The target was a DNA-binding PadR family transcriptional regulator from Nonomuraea fuscirosea.

Target sequence: MARGNQELSRCADVALLVLISLAEGQKHGYRMIGDIEEFSGTSLEPGTLYGKLMRLAEDGLIEAVQSVERHRPYRITEAGRDALREQLDLLRRIERAGVDRVALKPA

Starting minibinder: MTLEEILEKIKTSDLENSMYYVGMLDYFADEQGVSDEKLLDVLAGLTPEQREYYLANRDKFENAGSDEVKEYLENA

Co-folded model of the target and the binder:
């Protein structure tokens, strides 16, 4: 999808995008980068992604899955799903208000 | 990402992201049909600065590549 203004597209919250990707299923960080680009058009550097993964894990919203490999997959926790639902509900209200108001005409 | 995009990112990124792109190349190598010869060629082409950064920092971060990548760079 074409983007009209990079300032607006830069408001996409990386934490939200990560939670959306992991809500689809557990995966490695390198696969999250591709998934996020595909559904959102956002290109993430790996350092940015892995920094965000660390913070989300500290907050208990995701967790690393036990693995013998250095490339551990991550999964979303129930707390993470709850946080995602709350943010999606907020965005839906914001989107609705925006759609309604952009249609208004000056009196 | 394609193999060509990963290779370009290794060349053009800062040291930390280049380290992660090496890890990405290693992670996707079999899936993308990257031969062992090609992987070793890429590792041999890292700058001395990239090699030193990788070896100093890979153990501090997850997902920076397999132990085989580490061993190759230590012995090259």

All structures and binding outcomes here were predicted by computation, not measured.

The first variant combined F28L and D67Y. The binder's Phe28, in helix 2, rested against target Tyr30 and Arg31, while its Asp67, in helix 5, grazed target Arg70. With these substitutions, the predicted complex strengthened. Neither new residue held a steady contact, but binder Asp26 gained a salt bridge to Arg70, and binder Arg58 no longer sat near that like charge. The benefit may therefore have been indirect. This variant became the parent, the design on which further substitutions were made.

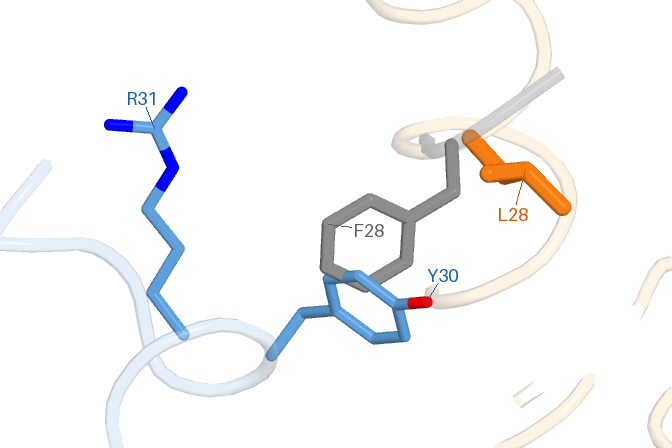
F28L beside target Tyr30 and Arg31, with the old side chain gray, the new one orange and target residues blue. Here and below, any dashes link polar atoms that lie close in one sampled model; a bond that most other predictions lack is treated as absent in the text.

Next came D59V and N63I. Binder Asp59, in helix 4, brushed target Met54, and the binder's loop residue Asn63 packed against and hydrogen-bonded to target Tyr74. The pair was predicted to be highly unfavorable for binding. Val59 had no lasting contact, while Ile63 lay against target Tyr50 and Tyr74 without the hydrogen bond. Nonpolar packing may have been a poor replacement for the small polar amide.

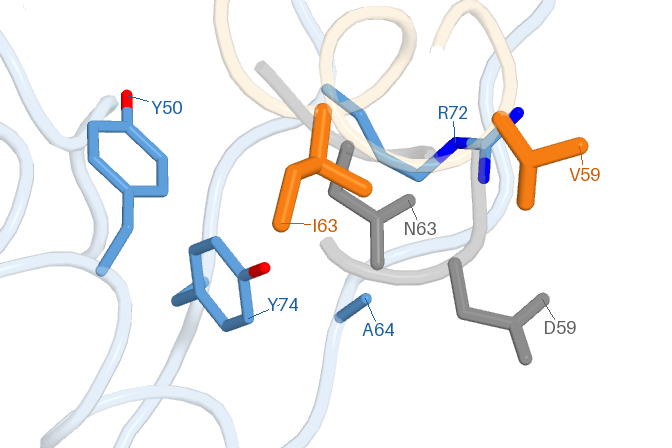
N63I and D59V with target Tyr50, Ala64, Arg72 and Tyr74.

N17E changed a helix 2 asparagine that hydrogen-bonded to the backbone of target Gly47. The binder bearing it was predicted to engage the target less tightly than the parent did. Glu17 kept the bond but placed a negative charge near target Glu45, making repulsion the likely cause.

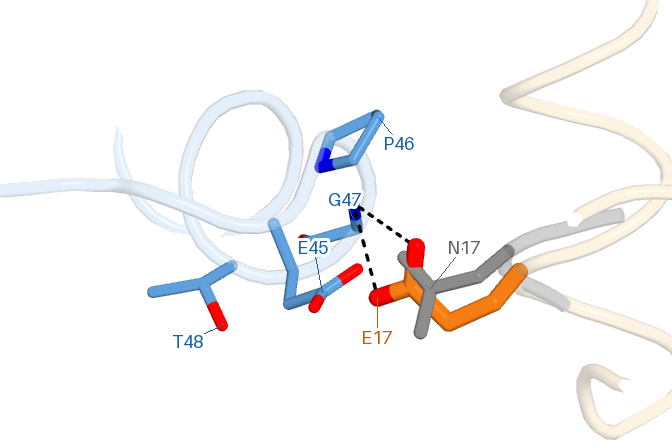
N17E with target Glu45, Pro46, Gly47 and Thr48.

E16N was paired with E68A. Binder Glu16, in helix 2, skimmed target Gly47, and binder Glu68, in helix 5, formed a salt bridge with target Arg70. Owing to the pair, the modelled complex weakened. Asn16 remained peripheral, Ala68 scarcely reached Arg70, and binder Asn63 let go of target Tyr74. The lost salt bridge plausibly contributed.

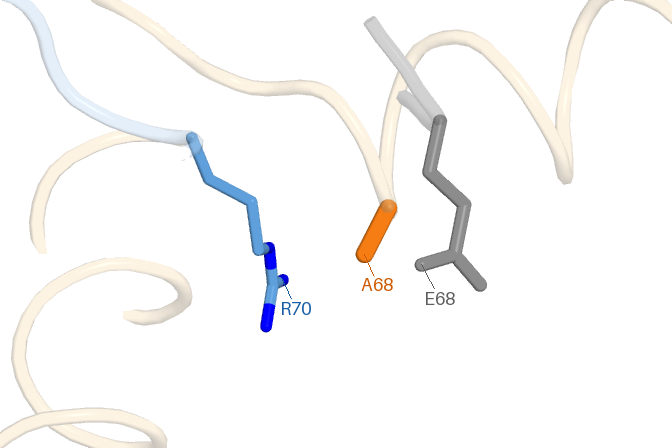
E68A beside target Arg70.

N17Y and Y20S both altered helix 2, where Asn17 bonded to the target's Gly47 backbone and Tyr20 lay across target Pro46, Gly47 and Tyr50. The combination was computed to be very unfavorable for binding. The variant could not be placed on the target with confidence. Serine probably gave up a broad packing surface, and tyrosine may have crowded position 17.

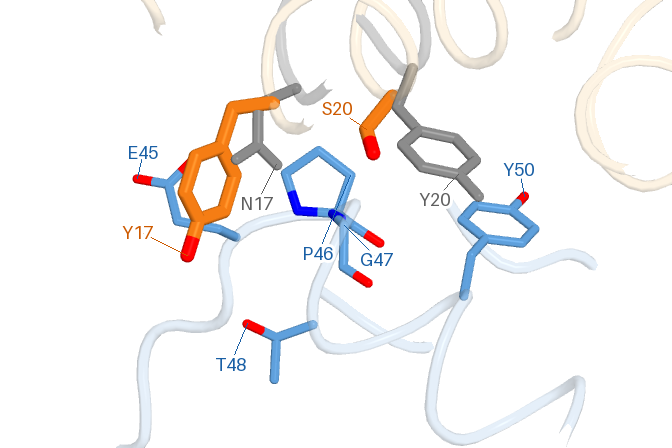
Y20S and N17Y laid onto the parent's pose, near target Glu45, Pro46, Gly47 and Tyr50.

D26T and E68D changed two binder residues that formed salt bridges with target Arg70; Asp26, in helix 2, also touched target His71. This binder was predicted to hold the target far less tightly than the parent did. Asp68 kept its bridge, but Thr26 hardly reached either partner, and binder Asp30 lost contact with Arg70. That suggested a need for the charge at position 26, although D26T was not tested alone.

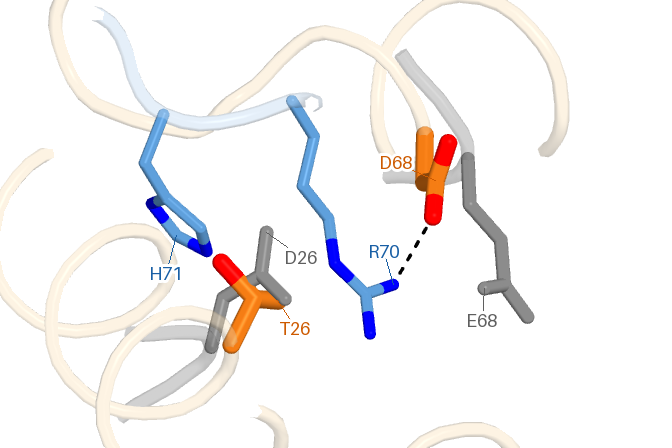
D26T and E68D with target Arg70 and His71.

S66W came with E68Q. The binder's loop residue Ser66 packed against and hydrogen-bonded to target Arg70, the salt-bridge partner of binder Glu68. Together the substitutions weakened the predicted complex. Trp66 bonded to target Tyr30 instead, and Gln68 only grazed Arg70. The new bond apparently did not repay the looser hold on the arginine.

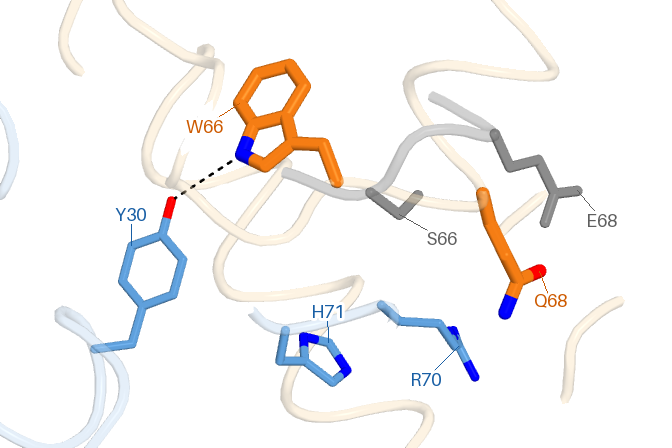
S66W and E68Q with target Tyr30, Arg70 and His71.

Y21L and N63W followed. Binder Tyr21, in helix 2, hydrogen-bonded to target Glu45 and leaned on target Pro46, while binder Asn63 bonded to target Tyr74. The pair was strongly unfavorable for predicted binding, and no reliable pose emerged. Leucine cannot make tyrosine's hydrogen bond, and tryptophan may have been too bulky for the loop.

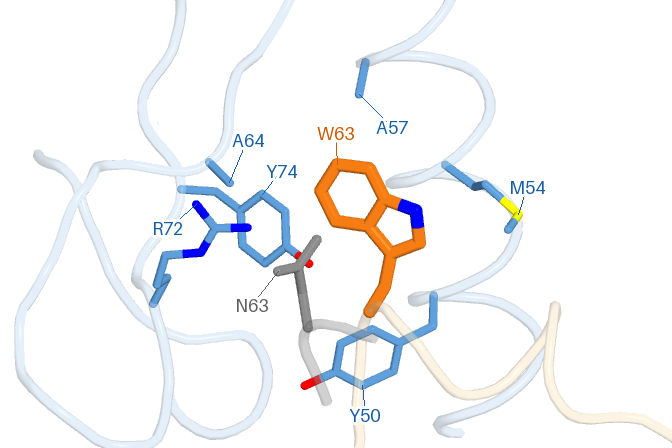
N63W among target Tyr50, Met54, Arg72 and Tyr74.

D36E lengthened a helix 3 side chain that formed a salt bridge with target Arg70. The resulting binder was expected to engage the target about as tightly as the parent, which was retained. Glu36 made no stable contact, so this bridge seemed dispensable, perhaps because other binder acids already surrounded Arg70.

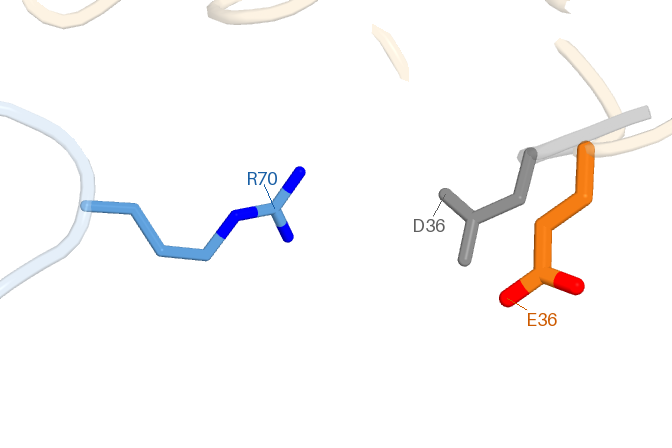
D36E beside target Arg70.

S18A, in helix 2, was combined with Y67D, which restored the starting residue in helix 5. Neither Ser18 nor Tyr67 touched the target consistently. Owing to these substitutions, the modelled complex strengthened. Ala18 stayed out of contact, while Asp67 now formed a salt bridge with target Arg72. That charge pair may have helped, as may alanine's preference for helices. Both substitutions passed into the new parent.

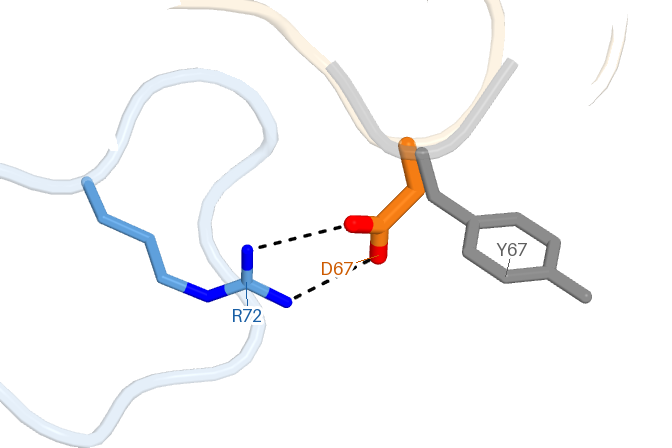
Y67D beside target Arg72.

Y20F was tried with A64L. Binder Tyr20 covered target Pro46, Gly47 and Tyr50, the binder's loop residue Ala64 also touched Tyr50, and both bonded through their backbones to target Tyr30. The pair was predicted to be highly unfavorable for binding. Phe20 preserved the packing, but both backbone bonds disappeared and Leu64 had no steady contact. The larger leucine may have displaced the loop.

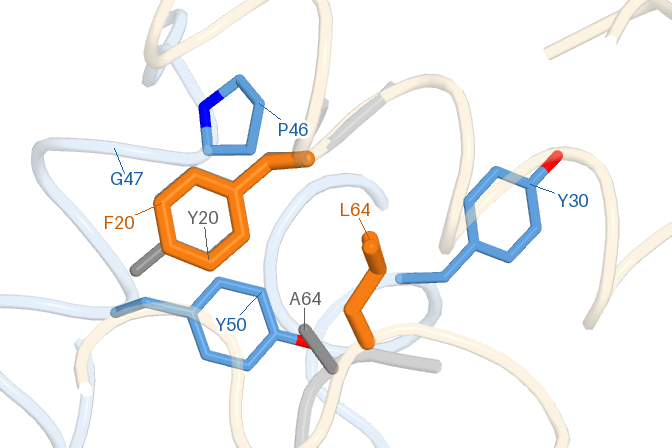
Y20F and A64L with target Tyr30, Pro46, Gly47 and Tyr50.

N17W and D26E enlarged two binder residues: Asn17, which met target Glu45 and Gly47, and Asp26, which met target Arg70 and His71. This binder was computed to engage the target far less tightly than the parent did. Its position on the target was uncertain, leaving no contacts to interpret, though either site might require a short side chain.

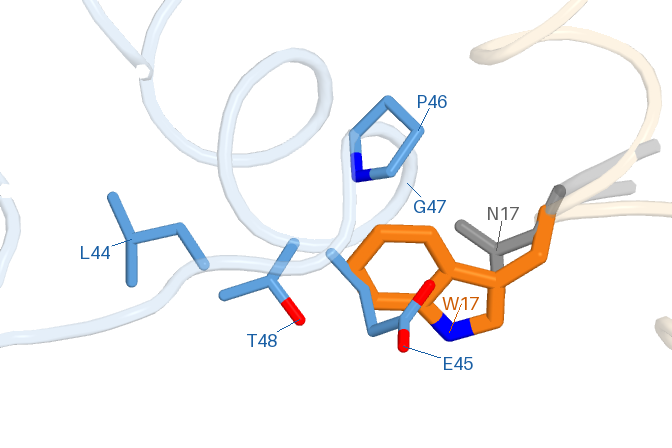
N17W laid onto the parent's pose, near target Glu45, Pro46 and Gly47.

L25Y replaced a helix 2 leucine that had no regular contact with the target. With this single substitution, the predicted complex strengthened, and the variant became the parent. Tyr25 made no steady contact either. Elsewhere, binder Asp30 exchanged a salt bridge with target Arg70 for a hydrogen bond to target His71, and binder Glu68 settled against Arg70. Tyrosine may have adjusted how the binder's helices sat, but the contacts offered no direct explanation.

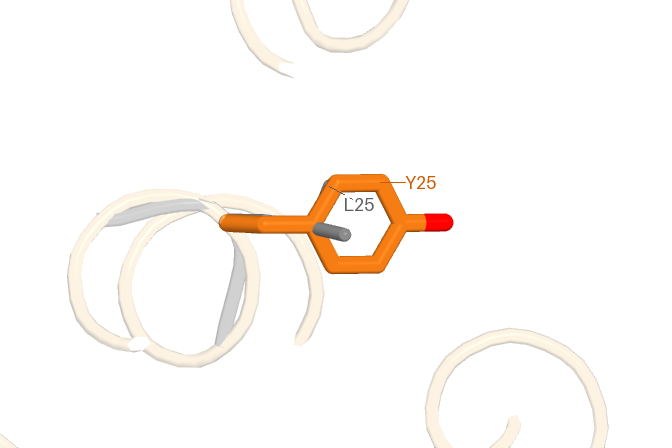
L25Y, with no target residue close enough to be drawn.

Y25I and D36E changed that noncontacting tyrosine and the binder aspartate in helix 3 that bridged to target Arg70. The combination was very unfavorable for modelled binding. Neither new residue held the target, and binder Asp67 lost its bridge to target Arg72. Since D36E alone had been neutral in an earlier parent, suspicion fell on isoleucine, whose branching near the backbone can fit poorly in a helix.

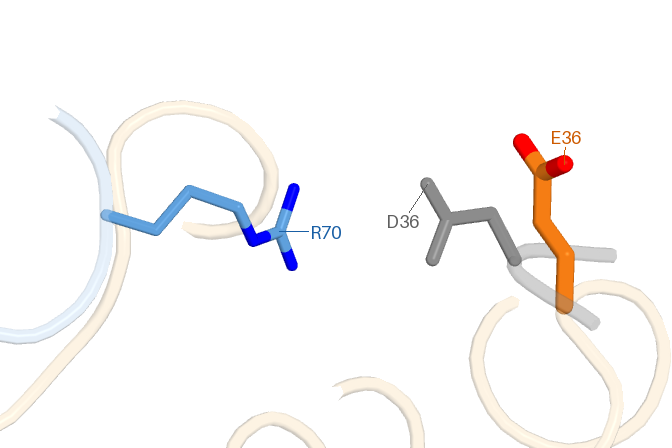
D36E near target Arg70.

M24R accompanied N63L. Binder Met24, in helix 2, rested on target Tyr30, and binder Asn63 on the target's Ala64 and Tyr74. The binder bearing both was predicted to engage the target much less tightly than the parent did. Arg24 still met Tyr30 and reached target Ile33, whereas Leu63 left its partners and merely brushed target His71. This again hinted that larger hydrophobic residues did not suit position 63, although the added positive charge could also have hurt.

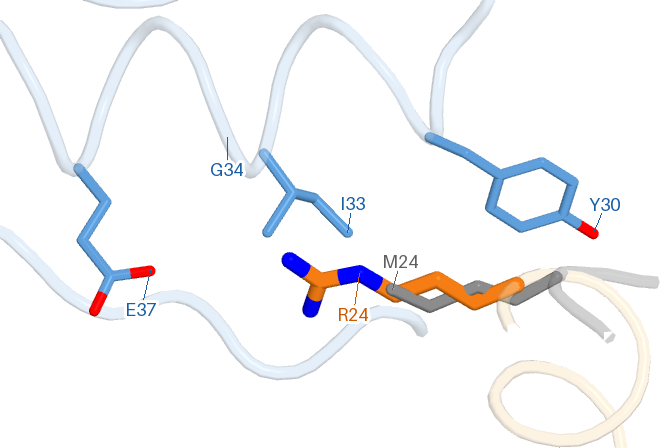
M24R with target Tyr30, Ile33, Gly34 and Glu37.

Y20F returned alongside L28F. Binder Tyr20 lay over target Pro46, Gly47 and Tyr50, while binder Leu28 had no persistent contact. With both substitutions, the predicted complex stayed about as strong as before, and the parent was kept. Phe20 retained the packing, Phe28 met target Tyr30 and Arg31, and the backbones of binder Phe20 and Ala64 bonded to Tyr30. The ring at position 20 thus seemed more important than its hydroxyl, making A64L the likelier cause of the earlier loss with Y20F.

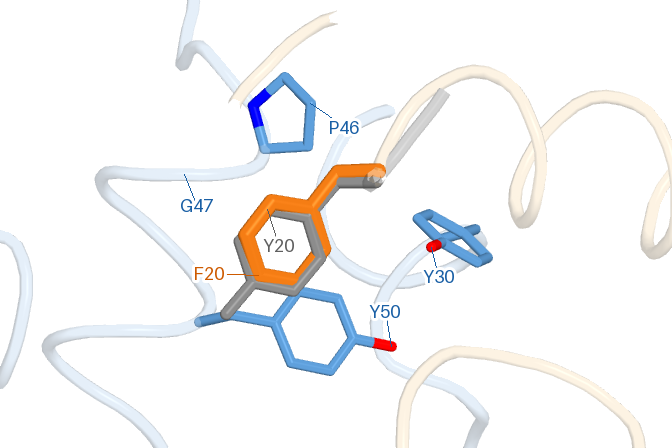
Y20F with target Tyr30, Pro46, Gly47 and Tyr50.

D26W and E68Y put aromatic residues in place of two binder acids that bridged to target Arg70, with Asp26 also touching target His71. The pair was predicted to be strongly unfavorable for binding. Trp26 only skimmed those residues, Tyr68 made no steady contact, and binder Asp30 lost hold of His71. Bulk apparently could not stand in for complementary charge.

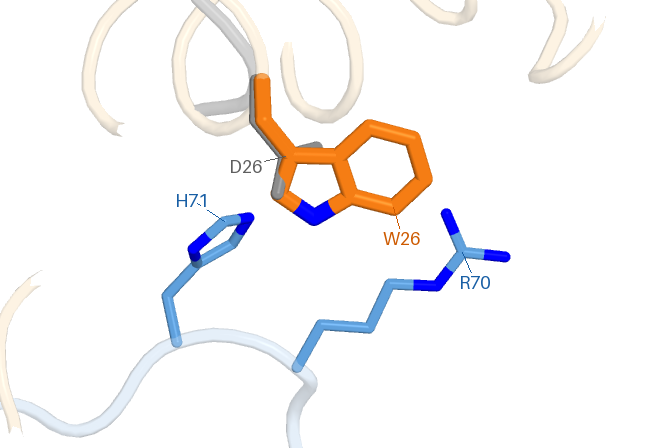
D26W with target Arg70 and His71.

The best design overall was the parent produced by L25Y. It differed from the start by S18A, L25Y and F28L, and was predicted to bind far better, with a confidently modelled interface.

Final sequence: MTLEEILEKIKTSDLENAMYYVGMYDYLADEQGVSDEKLLDVLAGLTPEQREYYLANRDKFENAGSDEVKEYLENA

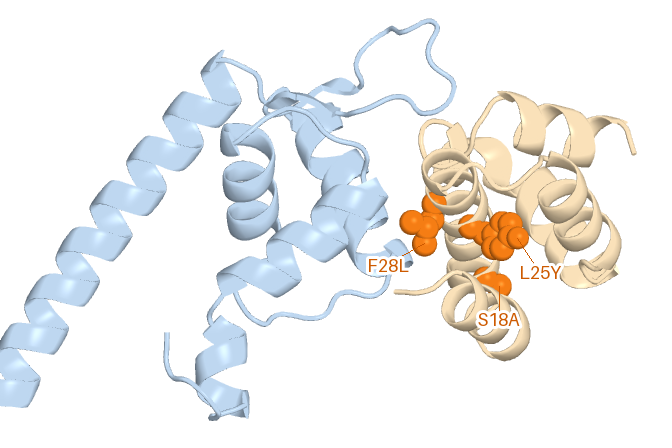
The final complex, with the target pale blue, the binder pale orange and side chains that differ from the start as orange spheres.

Against this target, the predictions favored a binder whose helix 2 supplied most of the packing. That meant an aromatic ring at position 20 over target Pro46, Gly47 and Tyr50, with a small neutral amide at 17 bonding to the Gly47 backbone. Binder Tyr21 met target Glu45 and Pro46, and binder Met24 met target Tyr30. Binder Tyr27 lay among target His28, Tyr30, Arg31 and His71, and binder Glu31 paired with Arg31, though neither was varied.

They also favored acids facing the target's basic loop: binder Asp26 and Glu68 at Arg70, Asp30 at His71, and Asp67 at Arg72. The binder's own loop fared best with its small residues Asn63, Ala64 and Ser66. The changes to avoid, mostly inferred from paired substitutions, were negative charge or bulk at 17, loss of the ring at 20, loss of the acids at 26 and 68, isoleucine at 25, and large hydrophobic residues in that binder loop. None of the retained substitutions touched the target steadily, so the predictions favored preserving the contact residues while tuning their neighbors, most clearly with tyrosine at 25.